Designing a minibinder against Bdellovibrio CpxP

An arginine near the end of a target helix is the most distinctive residue of this site, offering the starting binder a positive charge, a long stalk to rest against and a backbone hydrogen bond. The target is the periplasmic protein CpxP from Bdellovibrio, or possibly one domain of it. All structures and outcomes here are computational: predictions, not assays, decide each answer.

Target sequence: MKFNQFLASVMVLTMISTTALARSPGREARHKGDEILPMEKHFNPEKMKELGLTDEQSAKLKSLRESKKAEFEKLREEMKEARHKFKQMIRSNASREEVQKAFQLMFAKKEQLAQGRLQSILDARDLLTEEQKVKLFSQGK

Starting binder: SATTEEILEAVQRMNDAMDDVADFAFEIMDRGGKDGGMTDKDDKKLDKLIDAADDARDEIMNLLLA

Here is the predicted structure of the unmutated complex.
Amino acid sequence: MKFNQFLASVMVLTMISTTALARSPGREARHKGDEILPMEKHFNPEKMKELGLTDEQSAKLKSLRESKKAEFEKLREEMKEARHKFKQMIRSNASREEVQKAFQLMFAKKEQLAQGRLQSILDARDLLTEEQKVKLFSQGK
Amino acid sequence: SATTEEILEAVQRMNDAMDDVADFAFEIMDRGGKDGGMTDKDDKKLDKLIDAADDARDEIMNLLLA
């Protein structure tokens, strides 16, 4: 199984385990997951210079980052709304079933964001040569 | 790189963290009362548990990307 297929399998298993529990979440905009895209950690300007990115690679990476930004902002707002709704269901004495559904929706939104972040890292990695990939991951340790 | 066993253990820790969120939510609801039983202290603790589940998910991703 290729690494990408393994990652997809683990994410599916996580989703299946979550939905089987009949329990559930959300995230504030300023929490750890909202502040840092994994791509930003690995692709800051200093690391880009160390990798020897061409002007073309740098432009493509910037374009990729910008194209994903609006999508992630929307998903983060949806996660905040889902978290708020989950807590409001509790505060309003909603049924256990309604609270469980709000829980499951909240985790589904977190999974969507996680998958999008992973895809962004993989898309950025595909812009690199094999030598650059080795440099990036060894320096990130 | 992470072994299959390490990854499966991280998935279990994420599932456990999610159980903690649900258990606390229903503990609040079982008490009942004003605002469905949720005090401001409970609201903050619920956020901490949700954040812990998110951190557990990040751990899985870090293991897969390492």

The binder has 66 residues, forming two helices joined by a loop. Its first helix lies against target F86, F103 and F107, its loop meets that arginine, R91, and its second helix runs from target K87 to I121. Every edit is to the binder, and each trial builds on the current lead, initially the starting design.

Trial 1. If D43F were the only difference from the current lead, would predicted binding remain the same? Result: No, it would decrease. D43, early in the second helix, forms salt bridges with target K87 and R91. Phenylalanine cannot pair with those charges, which may be why the variant has no dependable placement on the target.

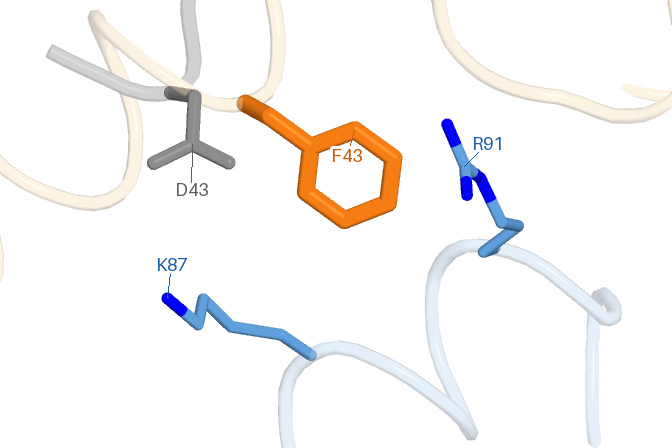
D43F beside target K87 and R91, with the old side chain gray, the new one orange and target residues blue. These views use one predicted model apiece and draw its polar contacts as dashes; the text goes by what most predictions agree on, which may be fewer bonds.

Trial 2. Is predicted binding worse or better with D47E? Result: Worse. D47, a turn further along, pairs with target R83 and K87. Glutamate keeps the charge but carries it farther out, so reach may matter here. The modelled complex is too uncertain to confirm that.

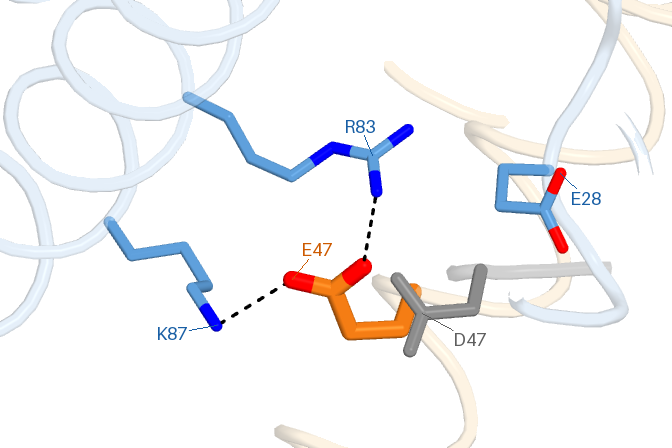
D47E with target E28, R83 and K87.

Trial 3. Does D35E+L65P leave the target bound more firmly, in prediction, than the current lead does? Result: No, less firmly. Loop residue D35 pairs with target R91, while L65, at the second helix's end, rests on target L118 and I121. A longer acid could misalign the charge pair, and proline could distort the helix. No reliable pose emerges, and neither edit can be blamed alone.

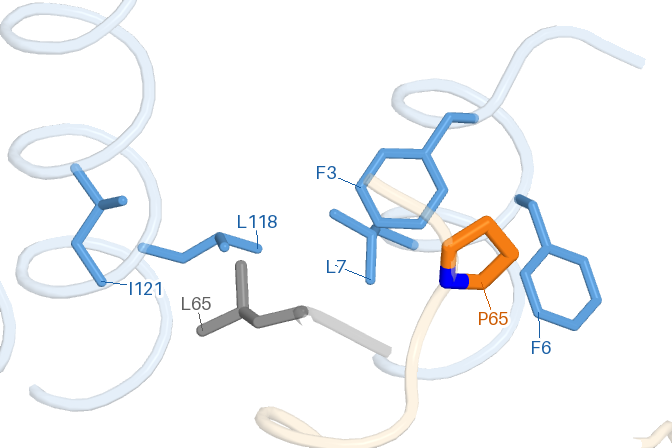
L65P, overlaid on the earlier pose, with target F3, F6, L7, L118 and I121.

Trial 4. How would you classify the predicted effect of D23M+L46F on binding: increased, decreased or unchanged? Result: Decreased. D23 in the first helix pairs with target R23, and L46 in the second sits against target F86 and K87. Lost charge or crowding by the new ring could be responsible, but the variant's placement is too doubtful to say.

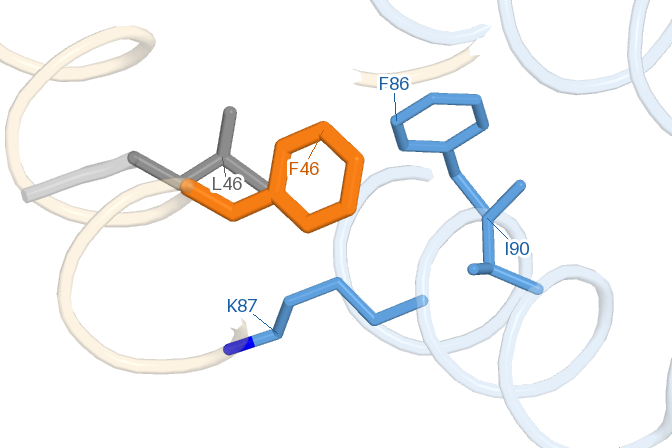
L46F with target F86, K87 and I90.

Trial 5. Would predicted binding stay the same if only R57Q were changed? Result: No, it would increase. R57, in the second helix, lies against target A114 and forms a salt bridge with E111. Glutamine only grazes these residues and target M11, M15 and K110, and the binder repositions. The contacts do not explain the gain, though a shorter, neutral side chain may sit more easily near target K110. R57Q joins the current lead.

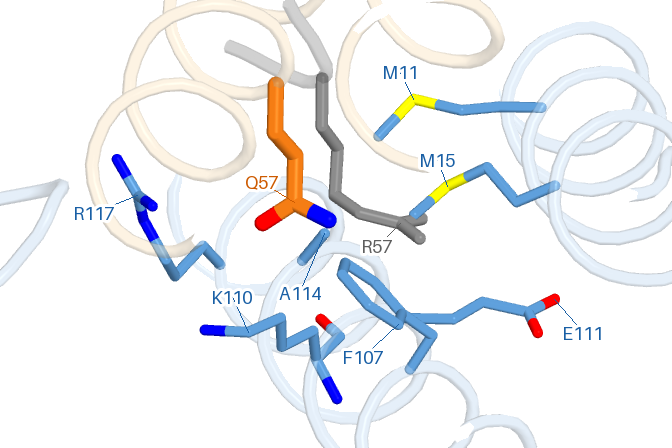
R57Q with target M11, M15, F107, K110, E111, A114 and R117.

Trial 6. With D47N+I50L, is modelled binding worse or better? Result: Worse. N47 trades salt bridges with target R83 and K87 for a hydrogen bond to K87, while L50 touches target R83 and M106 as isoleucine does. Binder M14 gains target F107, but D43 no longer lies against K87. Lost charge is a plausible cause, although neither edit is isolated.

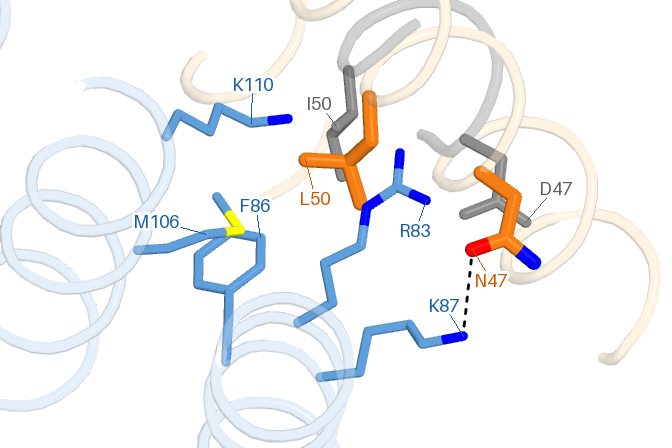
D47N+I50L with target R83, F86, K87, M106 and K110.

Trial 7. I'm curious: is A25P+D40P expected to hold the target more firmly than the current lead? Result: No, far less firmly. A25 nestles against target F86, and D40, early in the second helix, brushes target R91. Proline lacks the backbone hydrogen that helices rely on, so it may be especially disruptive at position 25, within the first helix. The pair yields no trustworthy pose, leaving each edit's share unknown.

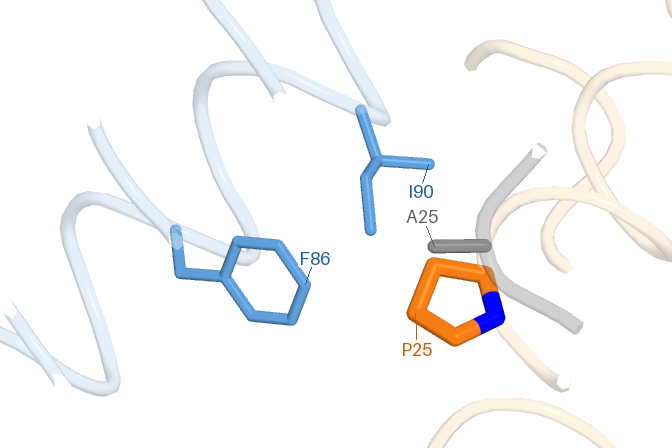
A25P with target F86 and I90.

Trial 8. Does D16E count as increasing, decreasing or not changing predicted binding? Result: Essentially unchanged. D16, in the first helix, has no lasting target partner. The longer glutamate reaches target R23 and forms a salt bridge, yet brings no clear benefit, perhaps because water competes well for charges at an interface's edge. The edit is not kept.

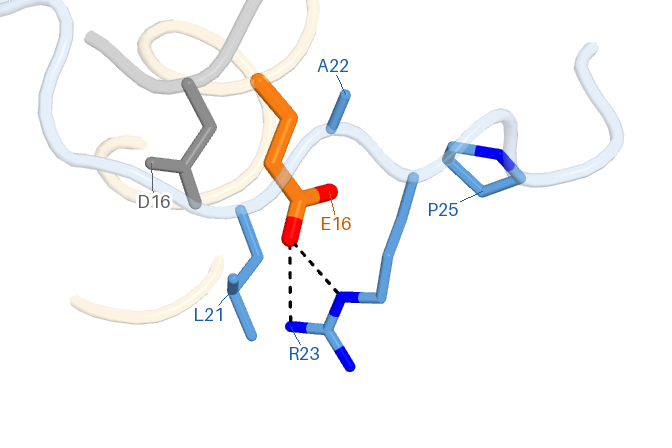
D16E with target L21, A22, R23 and P25.

Trial 9. If M38N alone were introduced, would computed binding remain the same? Result: No, it would fall sharply. Loop residue M38 lies against target I90 and the hydrocarbon stalks of K87 and R91. Short, polar asparagine is probably a poor cover for that surface, and the binder no longer finds a convincing position.

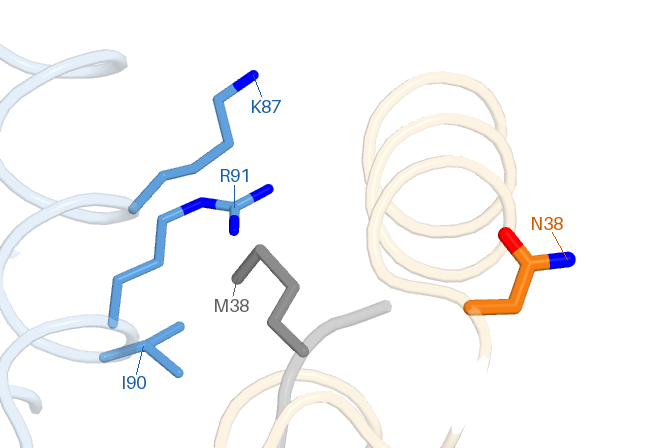
M38N, overlaid on the earlier pose, with target K87, I90 and R91.

Trial 10. Is binding predicted to be worse or better with R13L+I28L? Result: Worse. Both sit in the first helix, where position 13 makes no persistent contact either way. L28 engages target I90 more fully than isoleucine does, but binder M29 leaves I90 for target R96, and binder M38 loses target K87. The new contact may simply displace better ones, though R13L could also contribute.

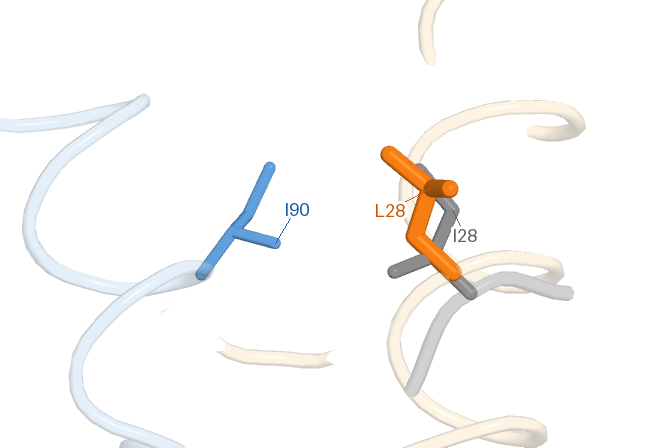
I28L beside target I90.

Trial 11. Would I50Q+A52Y give a firmer predicted grip than the current lead? Result: No, a less firm one. In the second helix, Q50 keeps target R83 and M106 and adds a hydrogen bond to R83, while Y52 reaches target R27, where alanine has no regular partner. However, the binder moves, and its V21 and L46 both lose target F86. That lost nonpolar contact may outweigh the additions, but cannot be traced to either edit.

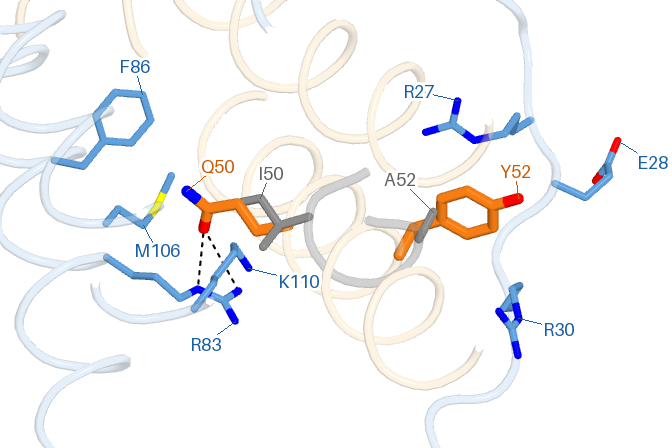
I50Q+A52Y with target R27, E28, R30, R83, F86, M106 and K110.

Trial 12. Is predicted binding increased, decreased or unchanged by N62H? Result: Increased. N62, late in the second helix, skims target K41 and H42, whereas histidine keeps no consistent partner. The pose changes, with binder F26 leaving target Q100 and binder L64 leaving target L7. These contacts offer no explanation for the gain. N62H is carried into the current lead.

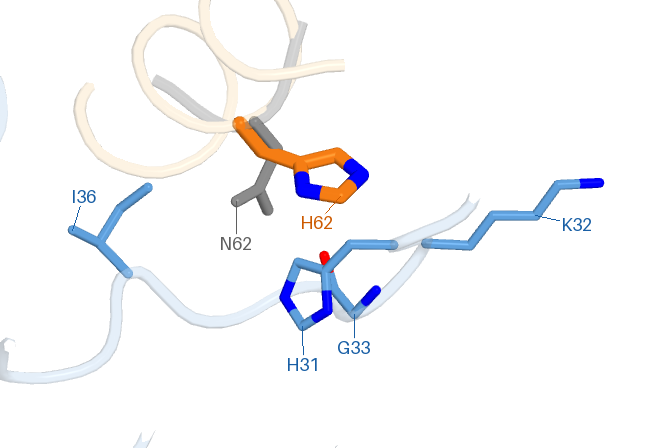
N62H, with the old binder overlaid on the new pose, and target H31, K32, G33 and I36.

Trial 13. If L65Q were the sole change, would binding be predicted to stay the same? Result: No, it would drop steeply. L65 covers target L118 and I121, and with glutamine the complex has no well-supported arrangement. A polar amide probably suits this oily patch poorly. The edit stands alone here, so position 65 matters despite being almost at the chain's end.

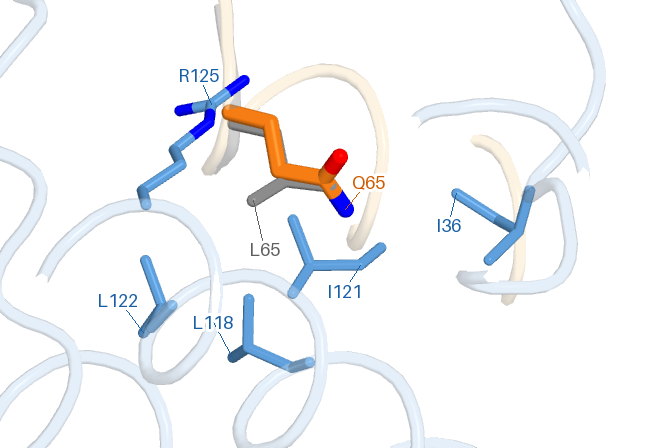
L65Q, overlaid on the earlier pose, with target I36, L118, I121, L122 and R125.

Trial 14. Is computed binding worse or better with the reversal Q57R? Result: Worse. Q57 now rests on target A114. Arginine keeps that contact and restores the salt bridge with target E111, while the binder shifts, its V21 reaching target F107 and its L64 reaching L7. The added contacts do not account for the loss, but the preference for glutamine agrees with trial 5.

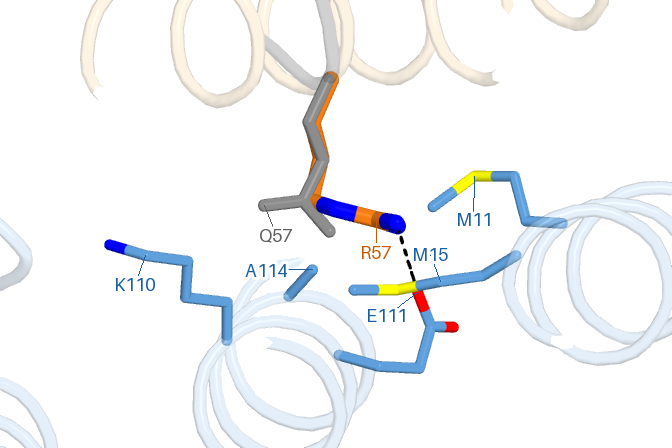
Q57R, with the old binder overlaid on the new pose, and target M11, M15, K110, E111 and A114.

Trial 15. I'd welcome your view: does M38L bind more firmly than the current lead in the prediction? Result: No, less firmly. Leucine retains target I90 and R91 but loses K87. The binder shifts, its D35 losing the salt bridge with target R91 and its M14 leaving target M15. Together with M38N, this suggests that the position needs methionine's length and flexibility as well as its nonpolar character.

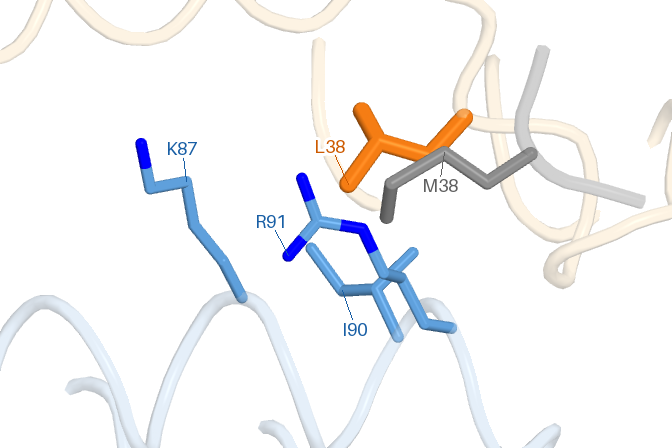
M38L with target K87, I90 and R91.

Trial 16. How should the modelled effect of G33Q on binding be classed: increased, decreased or unchanged? Result: Greatly decreased. Either residue makes only glancing contact with target N93. With glutamine, however, the pose moves: binder D35 and the G36 backbone both release target R91, and binder M18 loses target F103. New contacts with target F107 and I90 do not compensate. Glycine probably permits a backbone turn that presents the loop to R91.

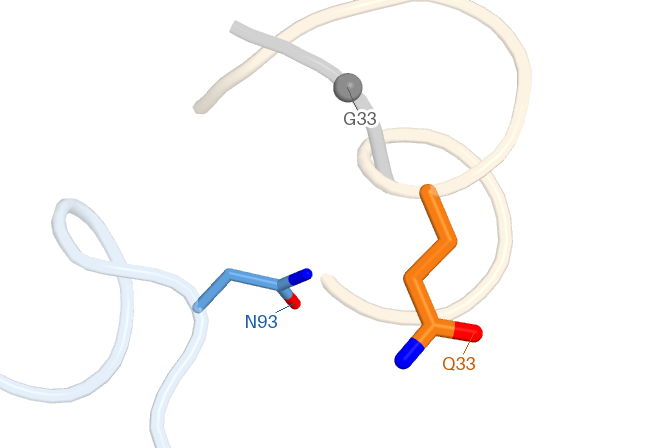
G33Q, with the old binder overlaid on the new pose, and target N93.

Trial 17. If M18R+L65I were the only difference, would predicted binding remain the same? Result: No, it would increase. M18, in the first helix, touches target F103 and F107. Arginine gives up F103, keeps F107 and forms a salt bridge with target E111. I65 preserves leucine's contacts with target L118 and I121 and adds a backbone hydrogen bond to R125. Binder V21 also reaches target F107 as the pose adjusts. Adding polar links while retaining nonpolar cover may explain the gain, but neither edit earns separate credit. Both enter the current lead.

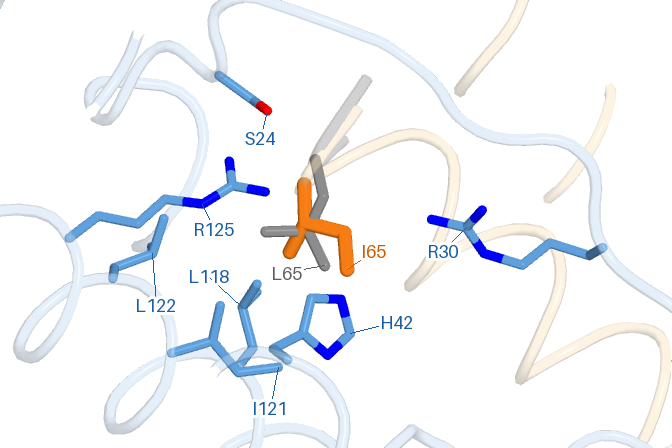
L65I with target S24, R30, H42, L118, I121, L122 and R125.

Trial 18. Is predicted binding worse or better with D54N? Result: Neither; about the same. N54, midway along the second helix, still lies against target K110 but loses the salt bridge. In the shifted pose binder D58 pairs with K110 instead, which may compensate. Binder I50 gains target F107, while I65 loses target L118. The edit is not kept.

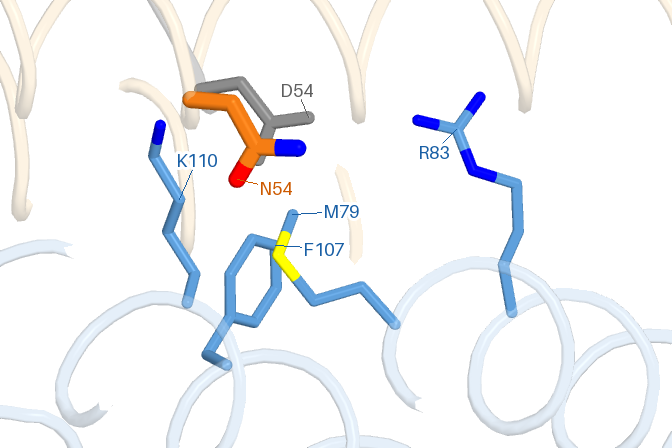
D54N with target M79, R83, F107 and K110.

The best design overall comes from trial 17 and carries M18R+R57Q+N62H+L65I. Its predicted binding is far better than the starting design's, and its interface is modelled with confidence.

Final binder: SATTEEILEAVQRMNDARDDVADFAFEIMDRGGKDGGMTDKDDKKLDKLIDAADDAQDEIMHLLIA

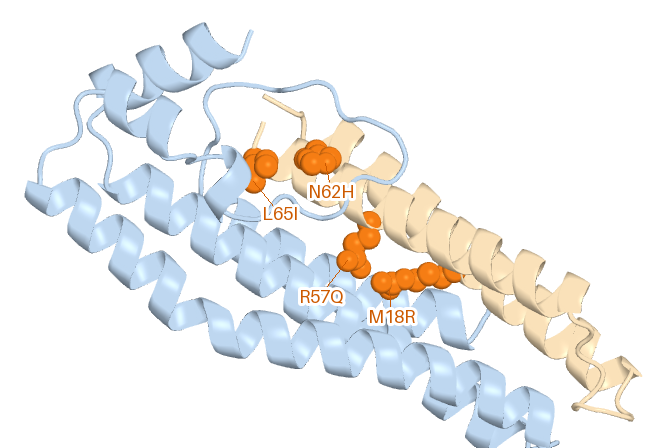
The whole final complex, with the target pale blue, the binder pale orange and side chains that differ from the start as orange spheres.

What does this target want from a binder? Along target R83, K87 and R91, the predictions favor acids at binder positions 35, 43, 47 and 51, with single edits supporting aspartate at 43 and 47. In the loop, they favor glycine at 33 and methionine at 38, with the G36 backbone bonding to target R91.

The modelled nonpolar core uses binder V21, A22, A25, M29, L46, I50 and A53 to cover target F86, I90, F103, M106 and F107. At the far end, the predictions favor leucine or isoleucine at binder 65 against target L118 and I121, alongside binder M61. They prefer glutamine to arginine at binder 57 and, for unclear reasons, histidine to asparagine at 62. Arginine at binder 18, pairing with target E111, is supported only together with L65I.

The predictions weigh against polar replacements at binder 38 and 65, against giving 33 a glutamine side chain and, less certainly, against prolines in the helices. They do not reward every salt bridge: adding one at binder 16 or removing one at 54 changes little, and the design with one at 57 fares worse.